Notes on a minibinder for a bacterial RelE/ParE family toxin

The starting design was a helical minibinder of 94 residues, set against a RelE/ParE family toxin from a bacterial type II toxin-antitoxin system.

Target sequence: MKLEISDIAKENLKKFNKKDYTKIKEKLIYLCDNYEIIKDSKNITSLVNFSNFYRYRISSDIRAVFQIKDDKITILILKIGHRKDIYK

Starting binder sequence: MTEPEEKFNEALKALQKGNFKETFRILKSIDVSSLKDPKEAYEMYQGLGLLYWLLAGEIKAKYPKKKAFKLFEKEIKESEKEAKRYYEEYKASQ

Structure prediction before any mutation:
Amino acid sequence: MKLEISDIAKENLKKFNKKDYTKIKEKLIYLCDNYEIIKDSKNITSLVNFSNFYRYRISSDIRAVFQIKDDKITILILKIGHRKDIYK
Amino acid sequence: MTEPEEKFNEALKALQKGNFKETFRILKSIDVSSLKDPKEAYEMYQGLGLLYWLLAGEIKAKYPKKKAFKLFEKEIKESEKEAKRYYEEYKASQ
């Protein structure tokens, strides 16, 4: 699948230290490369099923919100943050 | 697809085109009370909170000096509050 990162998510990334930034990038690439394998795993939760919004667990405290776009081949990363702030 | 769900997708498309005023107008127009199923209401309010949050973020990215998250703070908080209430109602019905 193709990976796109929104302007919001790019701003979110700037707030992470280098260690967390590197892990986030690795996990987002992993999500994109392995989506069909992991889409039903415990690390991916549906947030808005009718619009294909999901949450991805990057680490114990870090989450990403993503959408599968209408082309069904693009993962758009919308928001990256600590779990307390991601989907309240 | 219900009418609120169609409006939600319409608002998302407006946001993706950068039509911020139109996005807000459509979001404000969504009548979640027309959804009788607590699970559907829960999902819709969860989505509304997310979409208001995304709207604030897009405005912040384009207008960095604007206090965009403050502009939609009420809508985000109310959507999250309603989502939690309907989630509890849905779980109580299980």

The binder met the target through helices 1 and 3. On helix 1, F8 nestled among target V48, F50, S51 and F53, while E5 rested on target F50, N9 hydrogen-bonded to target S51, and L12 leaned on target F53. On helix 3, M44 touched target F50, and Q46 lay against target L47 and hydrogen-bonded to its backbone. Further along, L50 met target F53 and V65, W53 covered target I8 and K79, and L54 touched target F53 and L78.

All structures and binding effects described here are computed predictions, not measurements.

1. N9→W/Q16→H was predicted to be harmful, so the starting design remained the running best. N9 had hydrogen-bonded to target S51, whereas Q16 had only grazed target Q67. The variant could not be placed reliably on the target. Losing the hydrogen bond was a plausible cause, but the two changes were not separated.

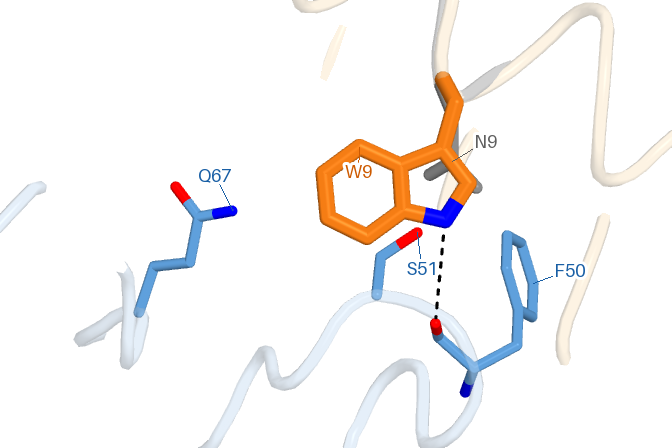
N9→W near target F50, S51 and Q67, with the old side chain in gray, the new one in orange and target residues in blue. Here and below, any dashes link polar atoms that lie close in one sampled model; the description keeps to bonds found in a majority of the models.

2. E5→Q/Q46→G was predicted to destabilize the complex and was dropped. No dependable binding arrangement emerged. Glycine has no side chain to reproduce the hydrogen bond and packing of Q46 with target L47, which may have mattered, although the residue resting on target F50 changed too.

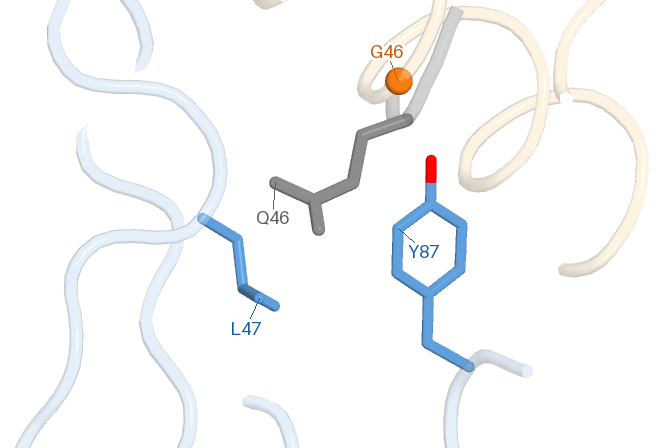
Q46→G beside target L47 and Y87.

3. For Q16→L/E58→Q, the predicted effect was harmful. Both original residues lay at the fringe of the interface, Q16 brushing target Q67 and E58 brushing target I8. Such light contacts did not explain the result, and the variant's placement was uncertain.

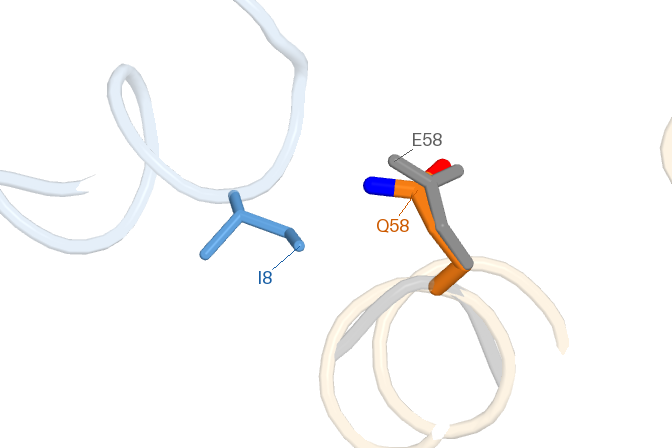
E58→Q near target I8, with the variant laid onto the earlier design's pose.

4. E5→W, made alone, was predicted to destabilize the complex. E5 had rested against target F50, an aromatic loop residue that might seem a natural partner for tryptophan. The model found no convincing fit, however, suggesting that this spot did not suit so large a ring.

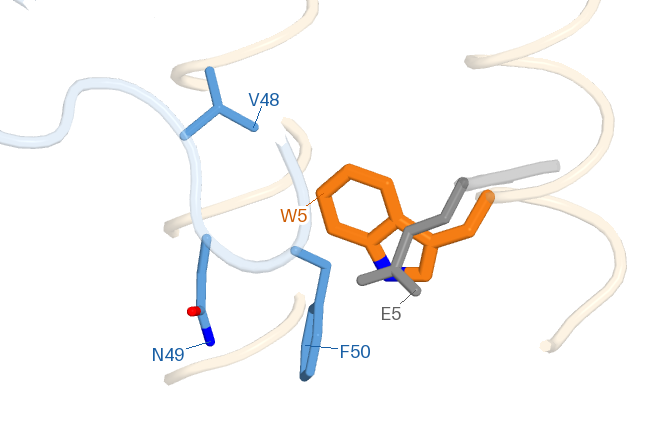
E5→W alongside target V48, N49 and F50.

5. F8→L/N9→K was predicted to be very harmful. The step altered both the ring seated among target V48, F50, S51 and F53 and the neighboring hydrogen-bond partner of target S51. Leucine probably filled less of that surface, and lysine may have been too long for the bond, but there was no trustworthy structure to check either idea.

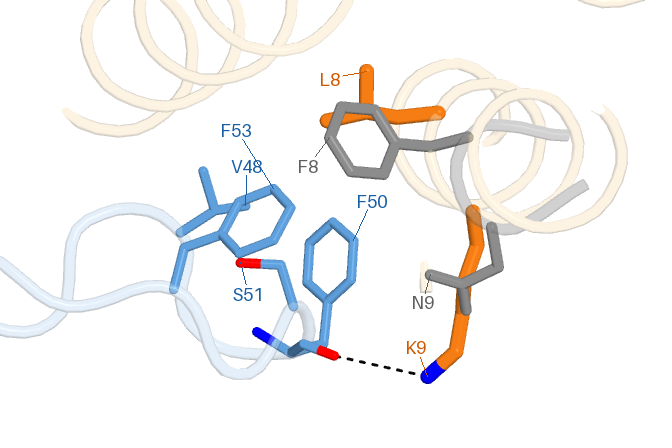
F8→L/N9→K with target V48, F50, S51 and F53.

6. Q16→A/V32→I came out as harmful in the prediction. Q16 had scarcely reached target Q67, and V32, in a binder loop, had no lasting contact with the target. The variant's position was unresolved, and the contacts offered no explanation.

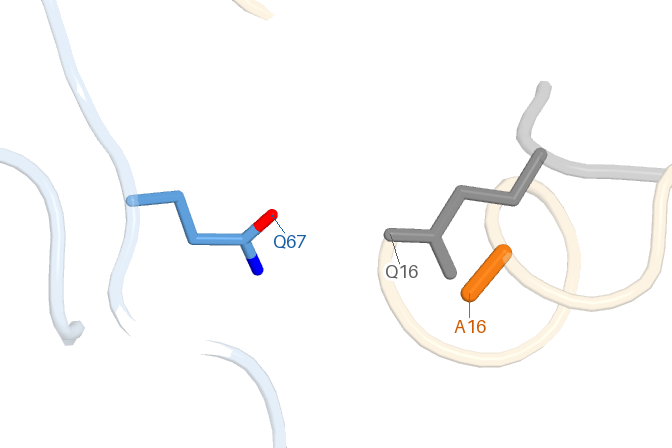
Q16→A next to target Q67.

7. The helix 3 pair W53→R/G57→W was predicted to destabilize the complex. W53 had covered target I8 and K79, and G57 had just skimmed target I8. Arginine may have been repelled by the target lysine, or the new tryptophan may have crowded the isoleucine. Without a reliable model of the complex, both remained guesses.

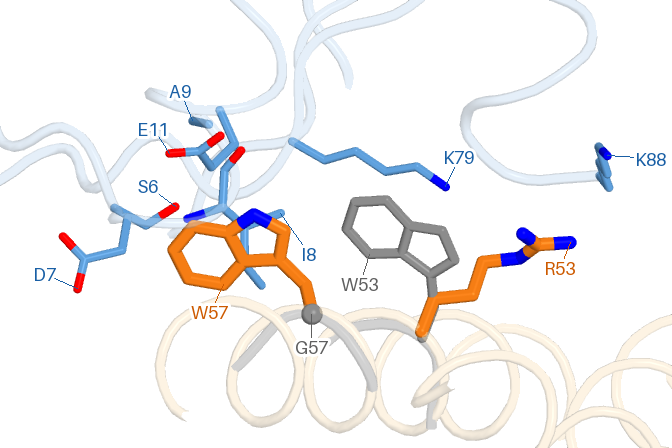
W53→R/G57→W near target D7, I8 and K79, with the variant laid onto the earlier design's pose.

8. W53→Q was predicted to be harmless but no real help, and it was not carried forward. Glutamine traded the packing against target I8 and K79 for a hydrogen bond to that lysine. Elsewhere, binder F69 gained contact with target I8, and Q46 lost its bond to the backbone of target L47. Gains and losses apparently balanced.

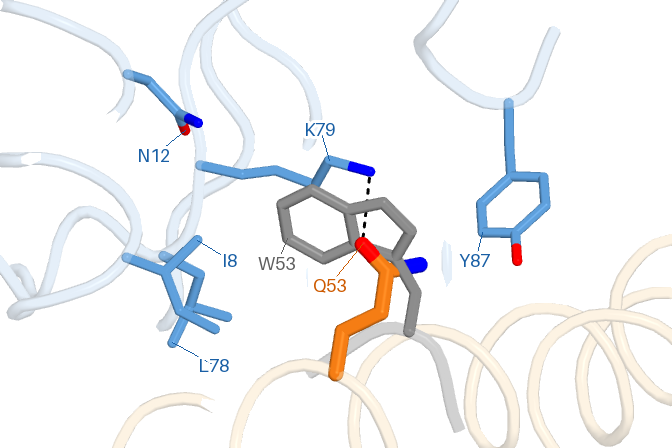
W53→Q among target I8, L78, K79 and Y87.

9. With L50→F/E80→S, the complex was predicted to be destabilized. L50 had fitted against target F53 and V65, while E80, on helix 4, had made no steady contact. The variant had no well-defined placement. A ring may have been too bulky at binder position 50, though an effect of the serine could not be excluded.

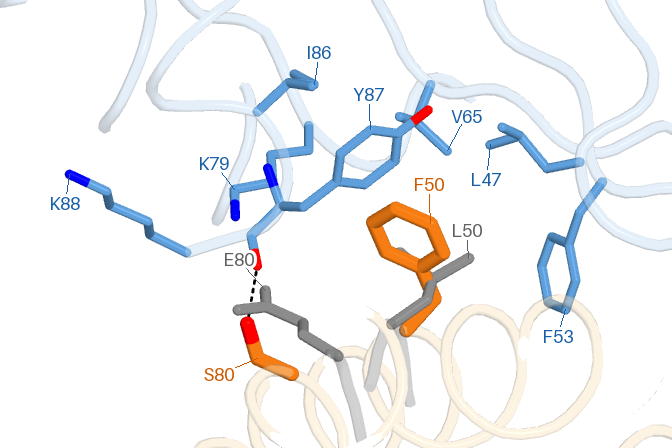
L50→F/E80→S, shown with target L47, F53, V65 and Y87.

10. W53→D was predicted to stabilize the complex and became the running best. Where tryptophan had lain over target I8 and K79, aspartate formed a salt bridge with the lysine. Binder E43 also gained a hydrogen bond to the backbone of target N49. Since neutral glutamine had only matched tryptophan, the negative charge was the likely advantage.

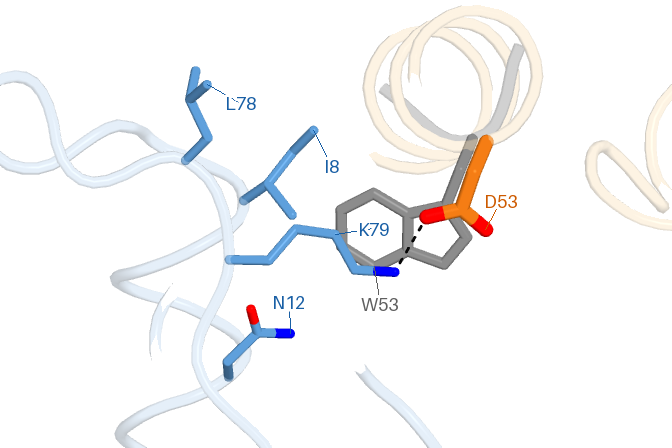
W53→D with target I8, N12, L78 and K79.

11. Q46→F, made on the design carrying D53, was predicted to be harmful. Phenylalanine kept contact with target L47 and reached target Y87, and binder M1 came to touch target F50. However, the ring could not replace the glutamine's hydrogen bond to the target backbone, and the bond from E43 to target N49 also went. The added packing seemed not to repay these polar losses.

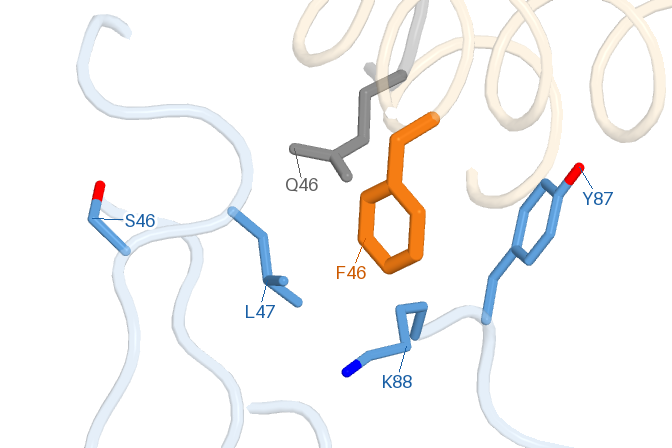
Q46→F beside target S46, L47, Y87 and K88.

12. E5→Y was predicted to destabilize the complex and was set aside. Tyrosine lay against target F50 as glutamate had, but the hydrogen bonds from N9 to target S51 and from E43 to target N49 disappeared. Together with step 4, this suggested that a large aromatic here disturbed the binder's seating on the target loop.

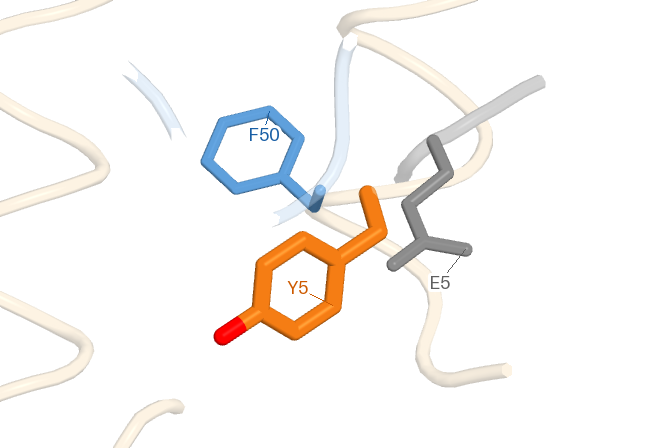
E5→Y against target F50.

13. The prediction for N9→F was a harmful one. Phenylalanine still touched target S51 but could not hydrogen-bond to it, and E43 again lost its bond to target N49. This single change supported what steps 1 and 5 had only hinted at: a small polar partner seemed to suit the serine.

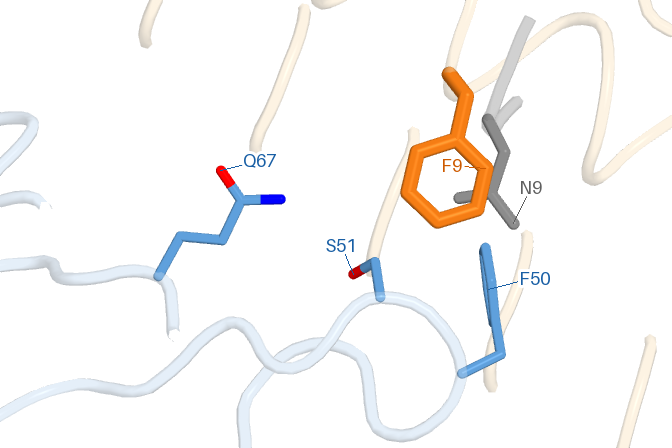
N9→F near target F50, S51 and Q67.

14. F8→I/Y42→F was predicted to destabilize the complex severely. The variant could not be positioned with confidence. Y42, on helix 3, had made no persistent target contact, so suspicion fell on removing the F8 ring from target V48, F50, S51 and F53, though that change was not isolated.

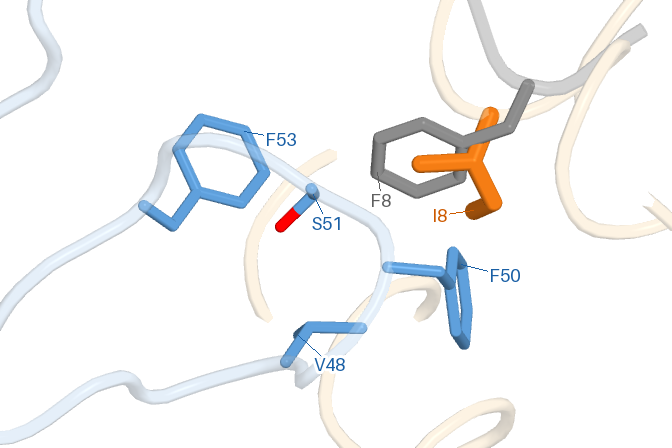
F8→I amid target V48, F50, S51 and F53.

15. F8→R/L50→I was predicted to be strongly harmful, leaving the W53→D design as the running best. Both original side chains had touched target F53, and no credible arrangement was found for their replacements. Placing a charge in the largely nonpolar site of F8 was probably costly, but the share due to isoleucine was unknown.

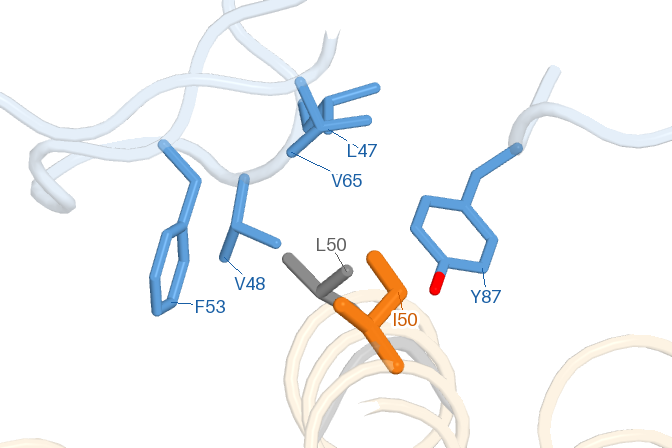
L50→I with target L47, F53, V65 and Y87.

16. G49→W was predicted to be helpful and joined D53 in the running best. Glycine at this helix 3 position had made no regular contact, whereas tryptophan reached target Y87, and D53 gained a hydrogen bond to the same tyrosine. Engaging that residue apparently outweighed the lost contacts of L50 with target V65 and of E58 with target I8.

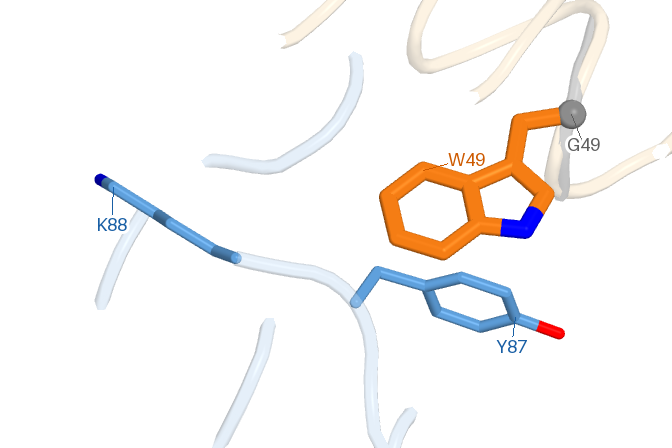
G49→W beside target Y87 and K88.

17. Q16→Y/W49→M was predicted to stabilize the complex further, and both changes were kept. Where glutamine had hardly met target Q67, tyrosine hydrogen-bonded to it and lay against both it and target L76. Methionine preserved the contact with target Y87, and E58 regained target I8. The tyrosine's reach and hydroxyl group offered a likely explanation, but neither change was tested alone.

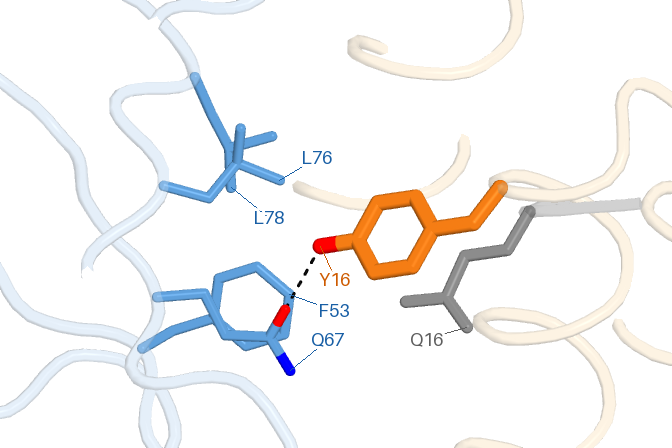
Q16→Y with target F53, Q67, L76 and L78.

18. E5→Q/L50→I was predicted to be helpful and gave a new running best. Glutamine rested on target F50 as glutamate had. Isoleucine kept the leucine's contacts, by then target F53 and Y87, and added target L47, perhaps through a closer fit of its branched shape. Credit could not be divided. These changes had appeared in steps 2 and 15, which suggested that their partners there, Q46→G and F8→R, had caused the predicted harm, although the background had since changed.

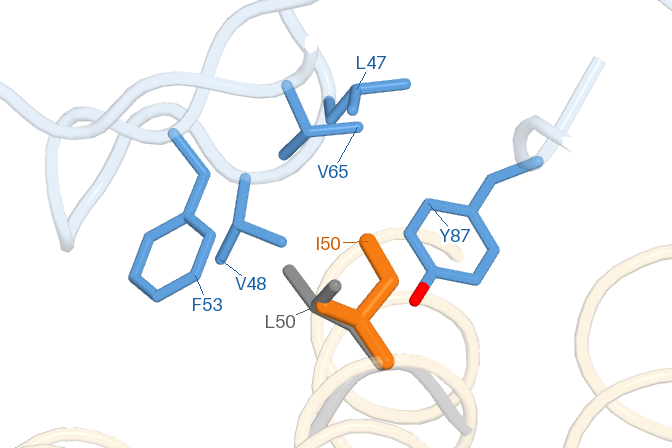
L50→I among target L47, V48, F53, V65 and Y87.

The overall best design came from step 18 and carried E5→Q/Q16→Y/G49→M/L50→I/W53→D. Together these changes were predicted to stabilize the complex greatly relative to the start, and the interface was modelled with confidence.

Final binder sequence: MTEPQEKFNEALKALYKGNFKETFRILKSIDVSSLKDPKEAYEMYQGLMILYDLLAGEIKAKYPKKKAFKLFEKEIKESEKEAKRYYEEYKASQ

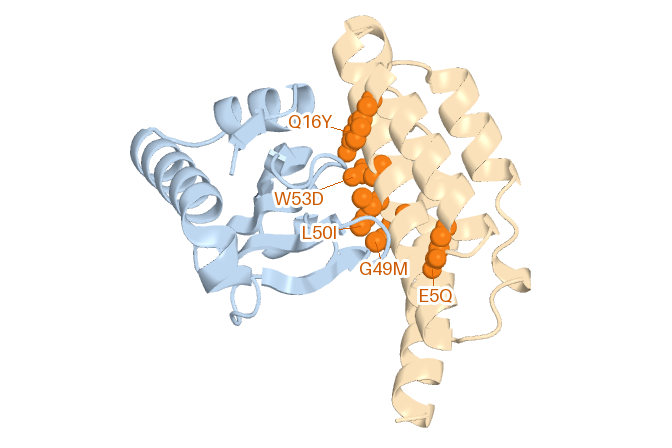
The whole final complex, with the target in pale blue, the binder in pale orange and the side chains that differ from the start as orange spheres.

On helix 1, the predictions favored phenylalanine at position 8 against target F50 and S51, a small hydrogen-bonding asparagine at 9 for target S51, and leucine at 12 on target F53. Tyrosine at 16 extended the final interface to target Q67, L76 and L78, and a slender polar residue suited position 5.

On helix 3, they favored glutamine at 46 for the backbone of target L47, a sizeable nonpolar residue at 49 against target Y87, and aspartate at 53 to pair with target K79 and hydrogen-bond to target Y87. An aliphatic residue at 50 sat among target L47, F53 and Y87. M44 and L54 supplied further packing but, like L12, were never varied. E58 touched target I8 yet lay near the like-charged target D7, a possible repulsion that was not tested on its own.

The predictions argued against large aromatics at binder positions 5 and 9, and against trading the hydrogen bond at 46 for packing. Above all, they favored keeping F8: although it was never changed alone, every step that replaced it was predicted to be very harmful.